A binder for this site has to cover oily helical surface while accommodating the charges that run through it. The target is a MADS-box protein from Desmophyllum pertusum, possibly just one domain of it, and its helices present isoleucine and leucine alongside lysine, arginine and acidic side chains. The binder is a nanobody. Structures and binding changes alike are computer predictions, with nothing measured.

Target sequence: MRKQRNKMAEEAKNIRQTAKGRFTRKRNELIKSIEISGIEIIESNYTSLVEAWSIVESKHDLYTMYLEDEEIEVADEWITNLQDLFAEAKKLKITYVNNITAIEAKERAEAEHRELQKREREQIQRMIDQSLIK

Starting nanobody: EVQLVESGGGLVQAGGSLRLSCVASGIDIEKSFLAWYRQPPGNERDWVATIFNDVAIRADSVKGRFTVSRDNAKNTLYLQMNSLEPEDTATYYCWDQKGKIWGQGTLVTVSS

Structure prediction before any mutation:
Amino acid sequence: MRKQRNKMAEEAKNIRQTAKGRFTRKRNELIKSIEISGIEIIESNYTSLVEAWSIVESKHDLYTMYLEDEEIEVADEWITNLQDLFAEAKKLKITYVNNITAIEAKERAEAEHRELQKREREQIQRMIDQSLIK
Amino acid sequence: EVQLVESGGGLVQAGGSLRLSCVASGIDIEKSFLAWYRQPPGNERDWVATIFNDVAIRADSVKGRFTVSRDNAKNTLYLQMNSLEPEDTATYYCWDQKGKIWGQGTLVTVSS
């Protein structure tokens, strides 16, 4: 193994580790925002996480350019583990946001139905009040 | 009123396994965002794992070793800890994120 290739591999690995650190922080920020922040903040945190993940992928690809055949399996395990962590966060965010959106839509539909019934009742009462028969 | 009670901590050898329980009252854990945190001696509380609506997520440091689950019939949250390391030594807490309620904690000591 050439000393120059080893030095470049070490530098690329350090840069990849920095990208992983940022990804981990963004993932934690997203998780902390669920149930206590609004959907807009949660989606913004998720966007930041996606950006951090793309940087991890990019720096991982760069690092693998310096690897020997016997090193590739360990590198694949590394990125697969992080991809699973990203997938877990994505699934949690989608599940939570879908749940809240469905609840809000149901509440809105019920409120509209009650308002329609109220208007119908008021209209009937006005017709009764305007009835001169009787 | 919400109450969380952890149990299952103890002394275990490195490489061993332990299962923690968190029994909840005053909330329905099926519809709750519940988490495990741990506080190593002399350090801050660190997030470990969370479960919401059957979706589980774990901290990077415990992926592949710890699994969070729940039993809705017993209103109980679990943390299965495998391949324990001395660095896992901490007091483990159950956390209700919406209610901001902690349990009392259960001590896990992993000896080398």

Numbering runs sequentially along each chain and follows no antibody scheme. Each variant is made from, and compared with, the best design so far, called the reference.

We begin with arginine in place of the binder's Phe33, in CDR1, and tyrosine in place of Val55, in CDR2. The phenylalanine rests on the target's Ile34, Glu35 and Leu92, and the valine on Lys91, Leu92 and Thr95. Predicted affinity falls, and the variant has no reliable placement. Either a charge near Leu92 or the added bulk at 55 could be responsible.

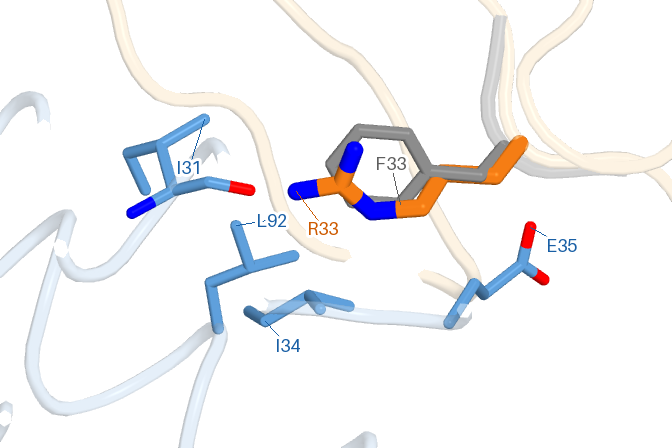
Arginine at 33, overlaid on the earlier pose near Ile31, Ile34, Glu35 and Leu92, with the old side chain gray, the new one orange and target residues blue. Here and below, any dashes link polar atoms that lie close in one sampled model; the discussion ignores those that don't recur across predictions.

Now take tyrosine in place of Val55 alone, against the same Lys91, Leu92 and Thr95. Predicted affinity falls, with no dependable pose. This mutation is enough to do harm, probably because the ring needs more room than the helix leaves.

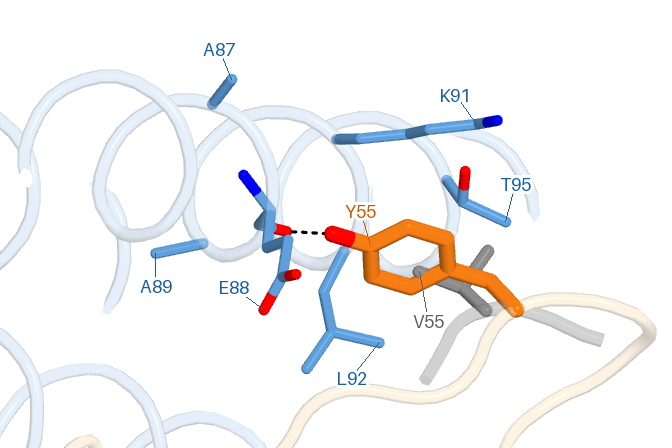
Tyrosine at 55 with the target's Glu88, Lys91, Leu92 and Thr95.

Another variant has isoleucine in place of Val55 and methionine in place of Ile57. Next to the valine's patch, Ile57 of CDR2 lies against the target's Arg27, Ile31, Glu88, Ala89 and Leu92. The result is a fall in predicted affinity and an uncertain complex. Both replacements are hydrophobic but longer, suggesting that shape matters, though their effects cannot be separated.

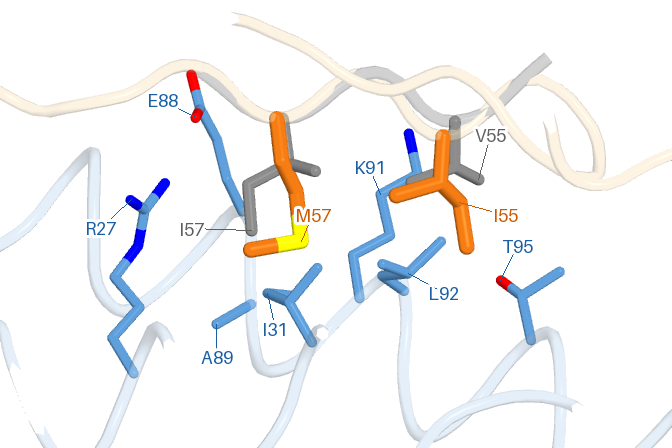
Isoleucine at 55 and methionine at 57, overlaid on the earlier pose near Arg27, Ile31, Lys91 and Leu92.

Aspartate in place of Val55 brings a negative charge to the contact with Lys91, Leu92 and Thr95. Predicted affinity falls, and no clear binding mode emerges. A salt bridge to Lys91 is conceivable, but stripping water from a carboxylate beside Leu92 may cost more than it returns.

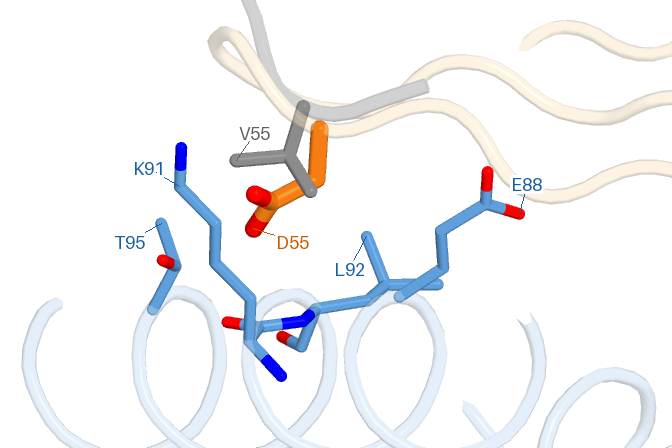
Aspartate at 55, overlaid on the earlier pose near Glu88, Lys91, Leu92 and Thr95.

Consider proline in place of Asn53, a CDR2 residue touching the target's Thr95, with leucine in place of Ile57, which spans Ile31 and Leu92. Predicted affinity falls and the docking is unresolved. Proline restricts the backbone and leucine moves a branch point, so either might spoil the loop's fit.

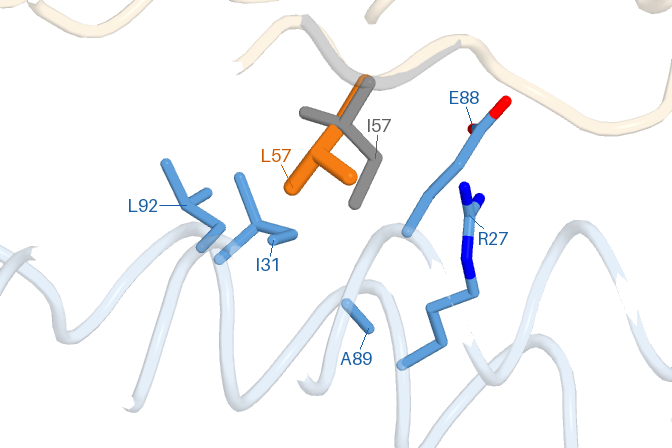
Leucine at 57, overlaid on the earlier pose near Arg27, Ile31, Glu88, Ala89 and Leu92.

Asparagine in place of Ile57 sets an amide where hydrocarbon meets Ile31, Ala89 and Leu92. Here predicted affinity falls, without a trustworthy pose. These nonpolar side chains probably cannot replace the hydrogen bonds that the amide makes with water.

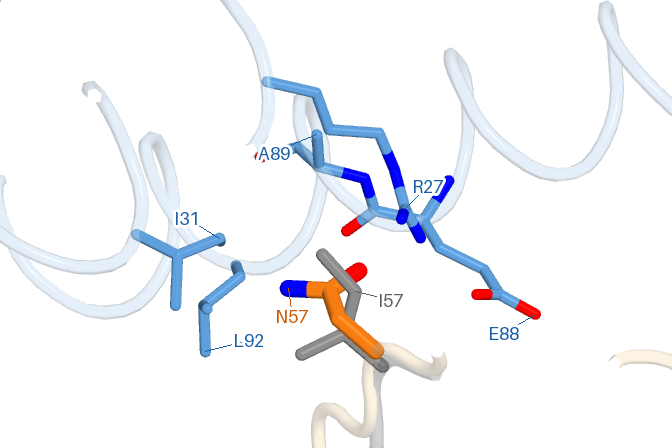
Asparagine at 57, overlaid on the earlier pose near Arg27, Ile31, Ala89 and Leu92.

Tyrosine in place of Phe52 adds a hydroxyl to a CDR2 ring that leans on the target's Tyr96. Predicted affinity falls, and the nanobody's position becomes uncertain. The hydroxyl may lack space or a partner, although the contacts do not settle this.

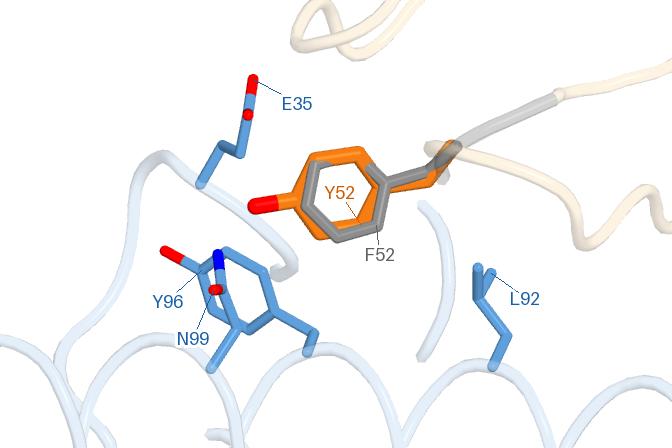
Tyrosine at 52, overlaid on the earlier pose near Glu35, Leu92, Tyr96 and Asn99.

Moving outward, we have proline in place of Asp28 in CDR1 and arginine in place of Lys100 in CDR3. The aspartate has no consistent target contact, and the lysine only grazes the target's Ile36. Predicted affinity rises, and both mutations enter the reference. Pro28 stays clear of the target, while Arg100 brushes Glu35 and Ile36. A stiffer loop or a more favorable charge arrangement might help, but such faint contacts do not explain the gain.

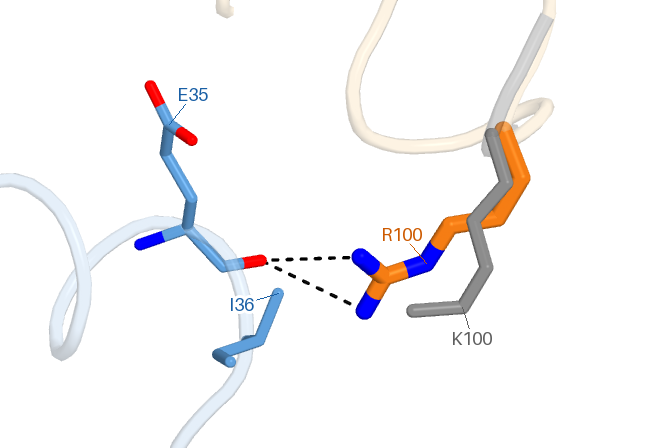
Arginine at 100 near Glu35 and Ile36, with the old binder overlaid on the new pose.

The next variant carries tyrosine in place of Ala35 in CDR1 and tryptophan in place of Gln97 in CDR3. The alanine just reaches the target's Glu35. The glutamine hydrogen-bonds to the backbone of Ile34 and Glu35, and both bonds to and packs against Tyr96. Predicted affinity falls sharply, leaving no credible pose. Losing the amide's hydrogen bonds is a likely cause, as is crowding by either ring.

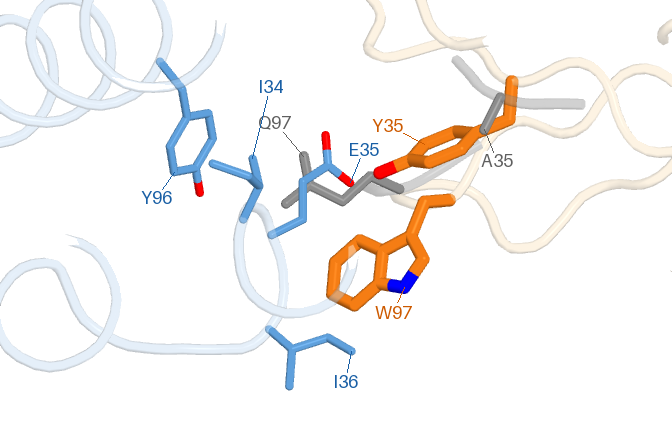
Tyrosine at 35 and tryptophan at 97 with the target's Ile34, Glu35, Ile36 and Tyr96.

Leucine in place of Ile57, beside Ile31 and Leu92, is now paired with glycine in place of Arg58. This CDR2 arginine forms a salt bridge with the target's Glu88 and backbone hydrogen bonds with Arg27 and Glu88. There is a large fall in predicted affinity, and the complex is poorly defined. Glycine removes the charge pair and may loosen the backbone, but the leucine could share the blame.

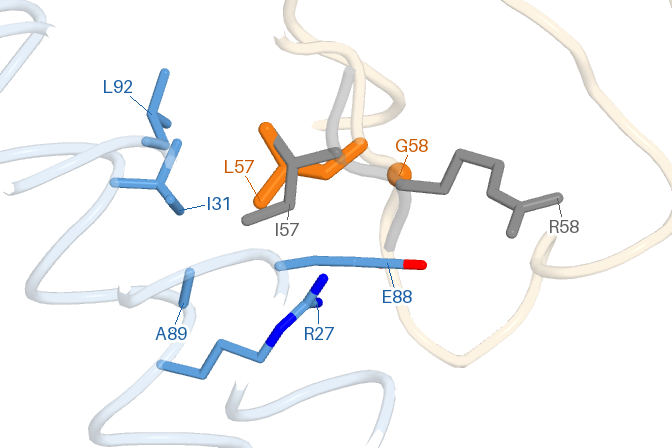
Leucine at 57 and glycine at 58 with the target's Arg27, Ile31, Glu88, Ala89 and Leu92.

Alanine in place of Val55 leaves just a methyl group facing Lys91, Leu92 and Thr95. Predicted affinity rises greatly, and Ala55 joins the reference. It keeps the valine's partners, while the binder's Asn53 regains its contact with Thr95 and Asp54 gains a backbone hydrogen bond to Lys91. The smaller side chain probably lets CDR2 settle closer to the helix, which also fits the earlier result with tyrosine.

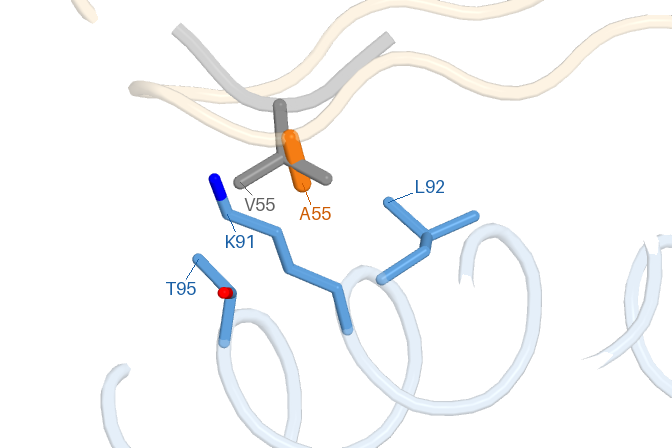
Alanine at 55 with the target's Lys91, Leu92 and Thr95.

Then come serine in place of Asp54, with its backbone bond to Lys91, and lysine in place of Ala55, which sits on Lys91, Leu92 and Thr95. Predicted affinity falls steeply, and no convincing arrangement remains. A long cation at 55 could crowd the helix and repel Lys91, and removing the neighboring acid may add to the trouble.

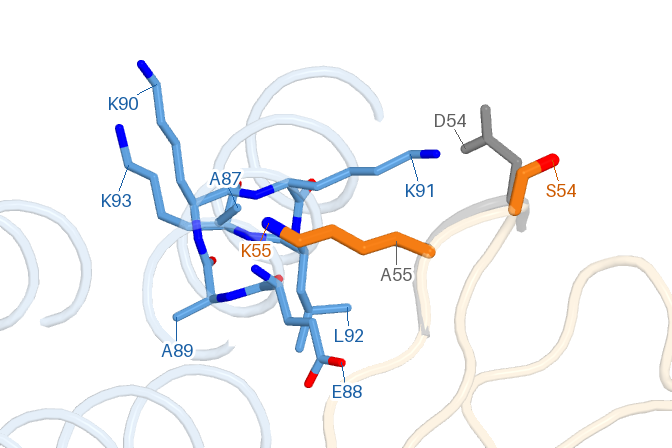
Serine at 54 and lysine at 55, overlaid on the earlier pose near Glu88, Lys91 and Leu92.

Methionine in place of Ala55, on that same patch, comes with glutamine in place of Arg100, which skims Glu35 and Ile36. Predicted affinity falls a long way. Met55 keeps the alanine's partners, and Gln100 hydrogen-bonds to the backbone of Glu35. The binder's Tyr37 also gains contact with Glu35, and Phe52 with Leu92. However, the backbone bonds from Asp54 to Lys91 and from Arg58 to Glu88 disappear, as does the packing of the binder's Lys63 on Asp84. Methionine may be wedging CDR2 away, though the lost charge at 100 could also matter. New contacts need not make up for those they displace.

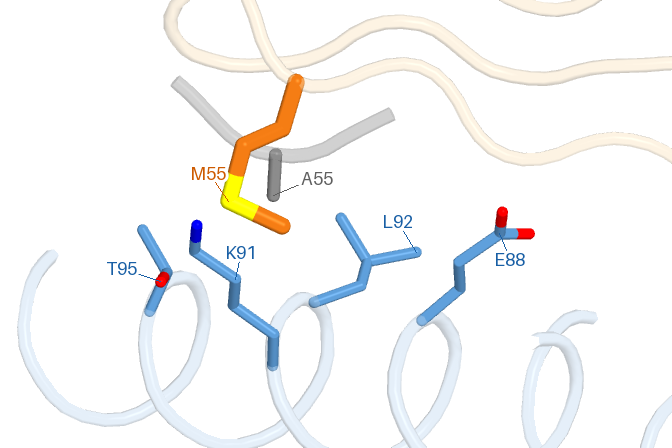
Methionine at 55 with the target's Glu88, Lys91, Leu92 and Thr95.

Now take glycine in place of Phe33 and methionine in place of Phe52. In this reference, Phe33 meets the target's Ile34, Glu35 and Tyr96, and Phe52 meets Thr95, Tyr96 and Asn99. Predicted affinity falls heavily, with no secure pose. Removing both rings probably leaves Tyr96 poorly covered, but neither loss is tested alone.

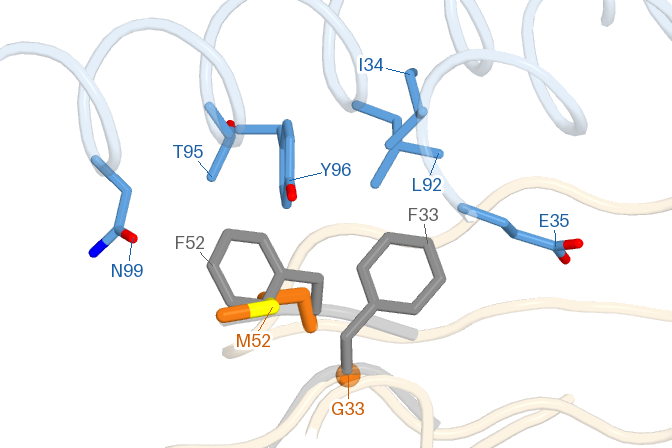
Glycine at 33 and methionine at 52, overlaid on the earlier pose near Ile34, Glu35, Tyr96 and Asn99.

Proline in place of Ala56 alters a CDR2 residue in only glancing contact with the target's Glu88. The fall in predicted affinity is large, and the pose is indeterminate. With so little contact to lose, the likely cause is the backbone: proline lacks an amide hydrogen and may distort the stretch that presents Ala55 and Arg58.

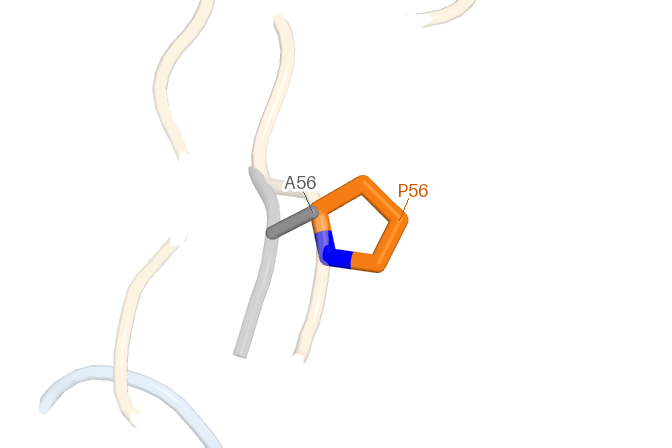
Proline at 56, overlaid on the earlier pose, with no target residue near enough to draw.

Another pairing is leucine in place of Phe33, which contacts Ile34, Glu35 and Tyr96, and alanine in place of Ile57, which contacts Arg27, Ile31, Glu88, Ala89 and Leu92. Predicted affinity rises, and the reference takes both mutations. Leu33 retains Glu35 and Tyr96, while Ala57 touches only Glu88. The binder's Thr50 now hydrogen-bonds to Glu35 and packs on Leu92, although Asn53 leaves Thr95. The smaller side chains may give Thr50 access without introducing a polar group, as asparagine at 57 does. Neither mutation can take the credit alone.

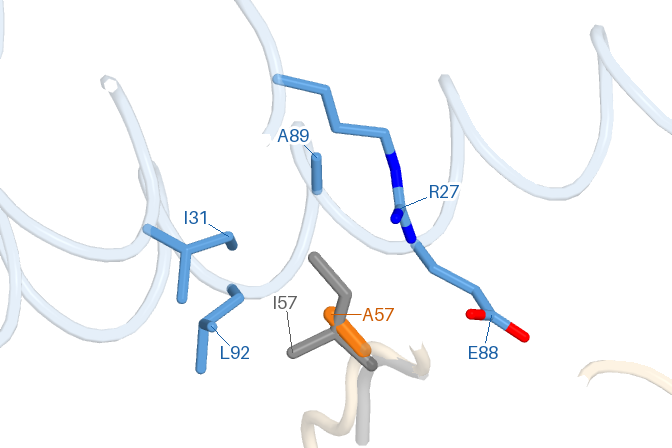
Alanine at 57 with the target's Arg27, Ile31, Glu88, Ala89 and Leu92.

This is the best design overall, carrying Pro28, Leu33, Ala55, Ala57 and Arg100. Its interface is modelled with confidence, and its predicted affinity is far above that of the start.

Final nanobody: EVQLVESGGGLVQAGGSLRLSCVASGIPIEKSLLAWYRQPPGNERDWVATIFNDAAARADSVKGRFTVSRDNAKNTLYLQMNSLEPEDTATYYCWDQKGRIWGQGTLVTVSS

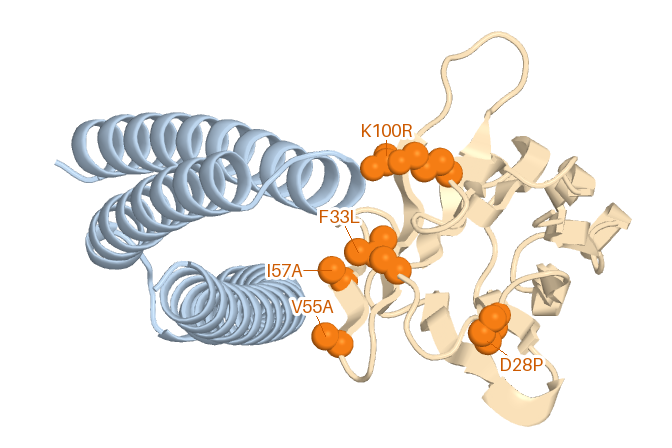
The final complex, with the target pale blue, the binder pale orange and the side chains that differ from the start as orange spheres.

For this target, the predictions favor a compact CDR2 face against the helix bearing Glu88, Lys91 and Leu92. The clearest preference is alanine at binder position 55, with alanine at 57 supported in combination with leucine at 33. That leucine and Phe52 supply hydrophobic cover for the target's Tyr96, while the framework's Trp47 covers Ile31.

Polar partners complete the modelled interface. The binder's Tyr37, Thr50 and Gln97 hydrogen-bond to Glu35, and the backbone at Asp54 bonds to Lys91. The binder's Arg58, Asp60 and Lys63 form salt bridges with Glu88, Lys20 and Asp84 respectively, though none is tested in isolation. The predictions argue against bulk or charge at 55, proline at 56, asparagine at 57 and tyrosine at 52. Less directly, they discourage giving up Arg58 or Gln97.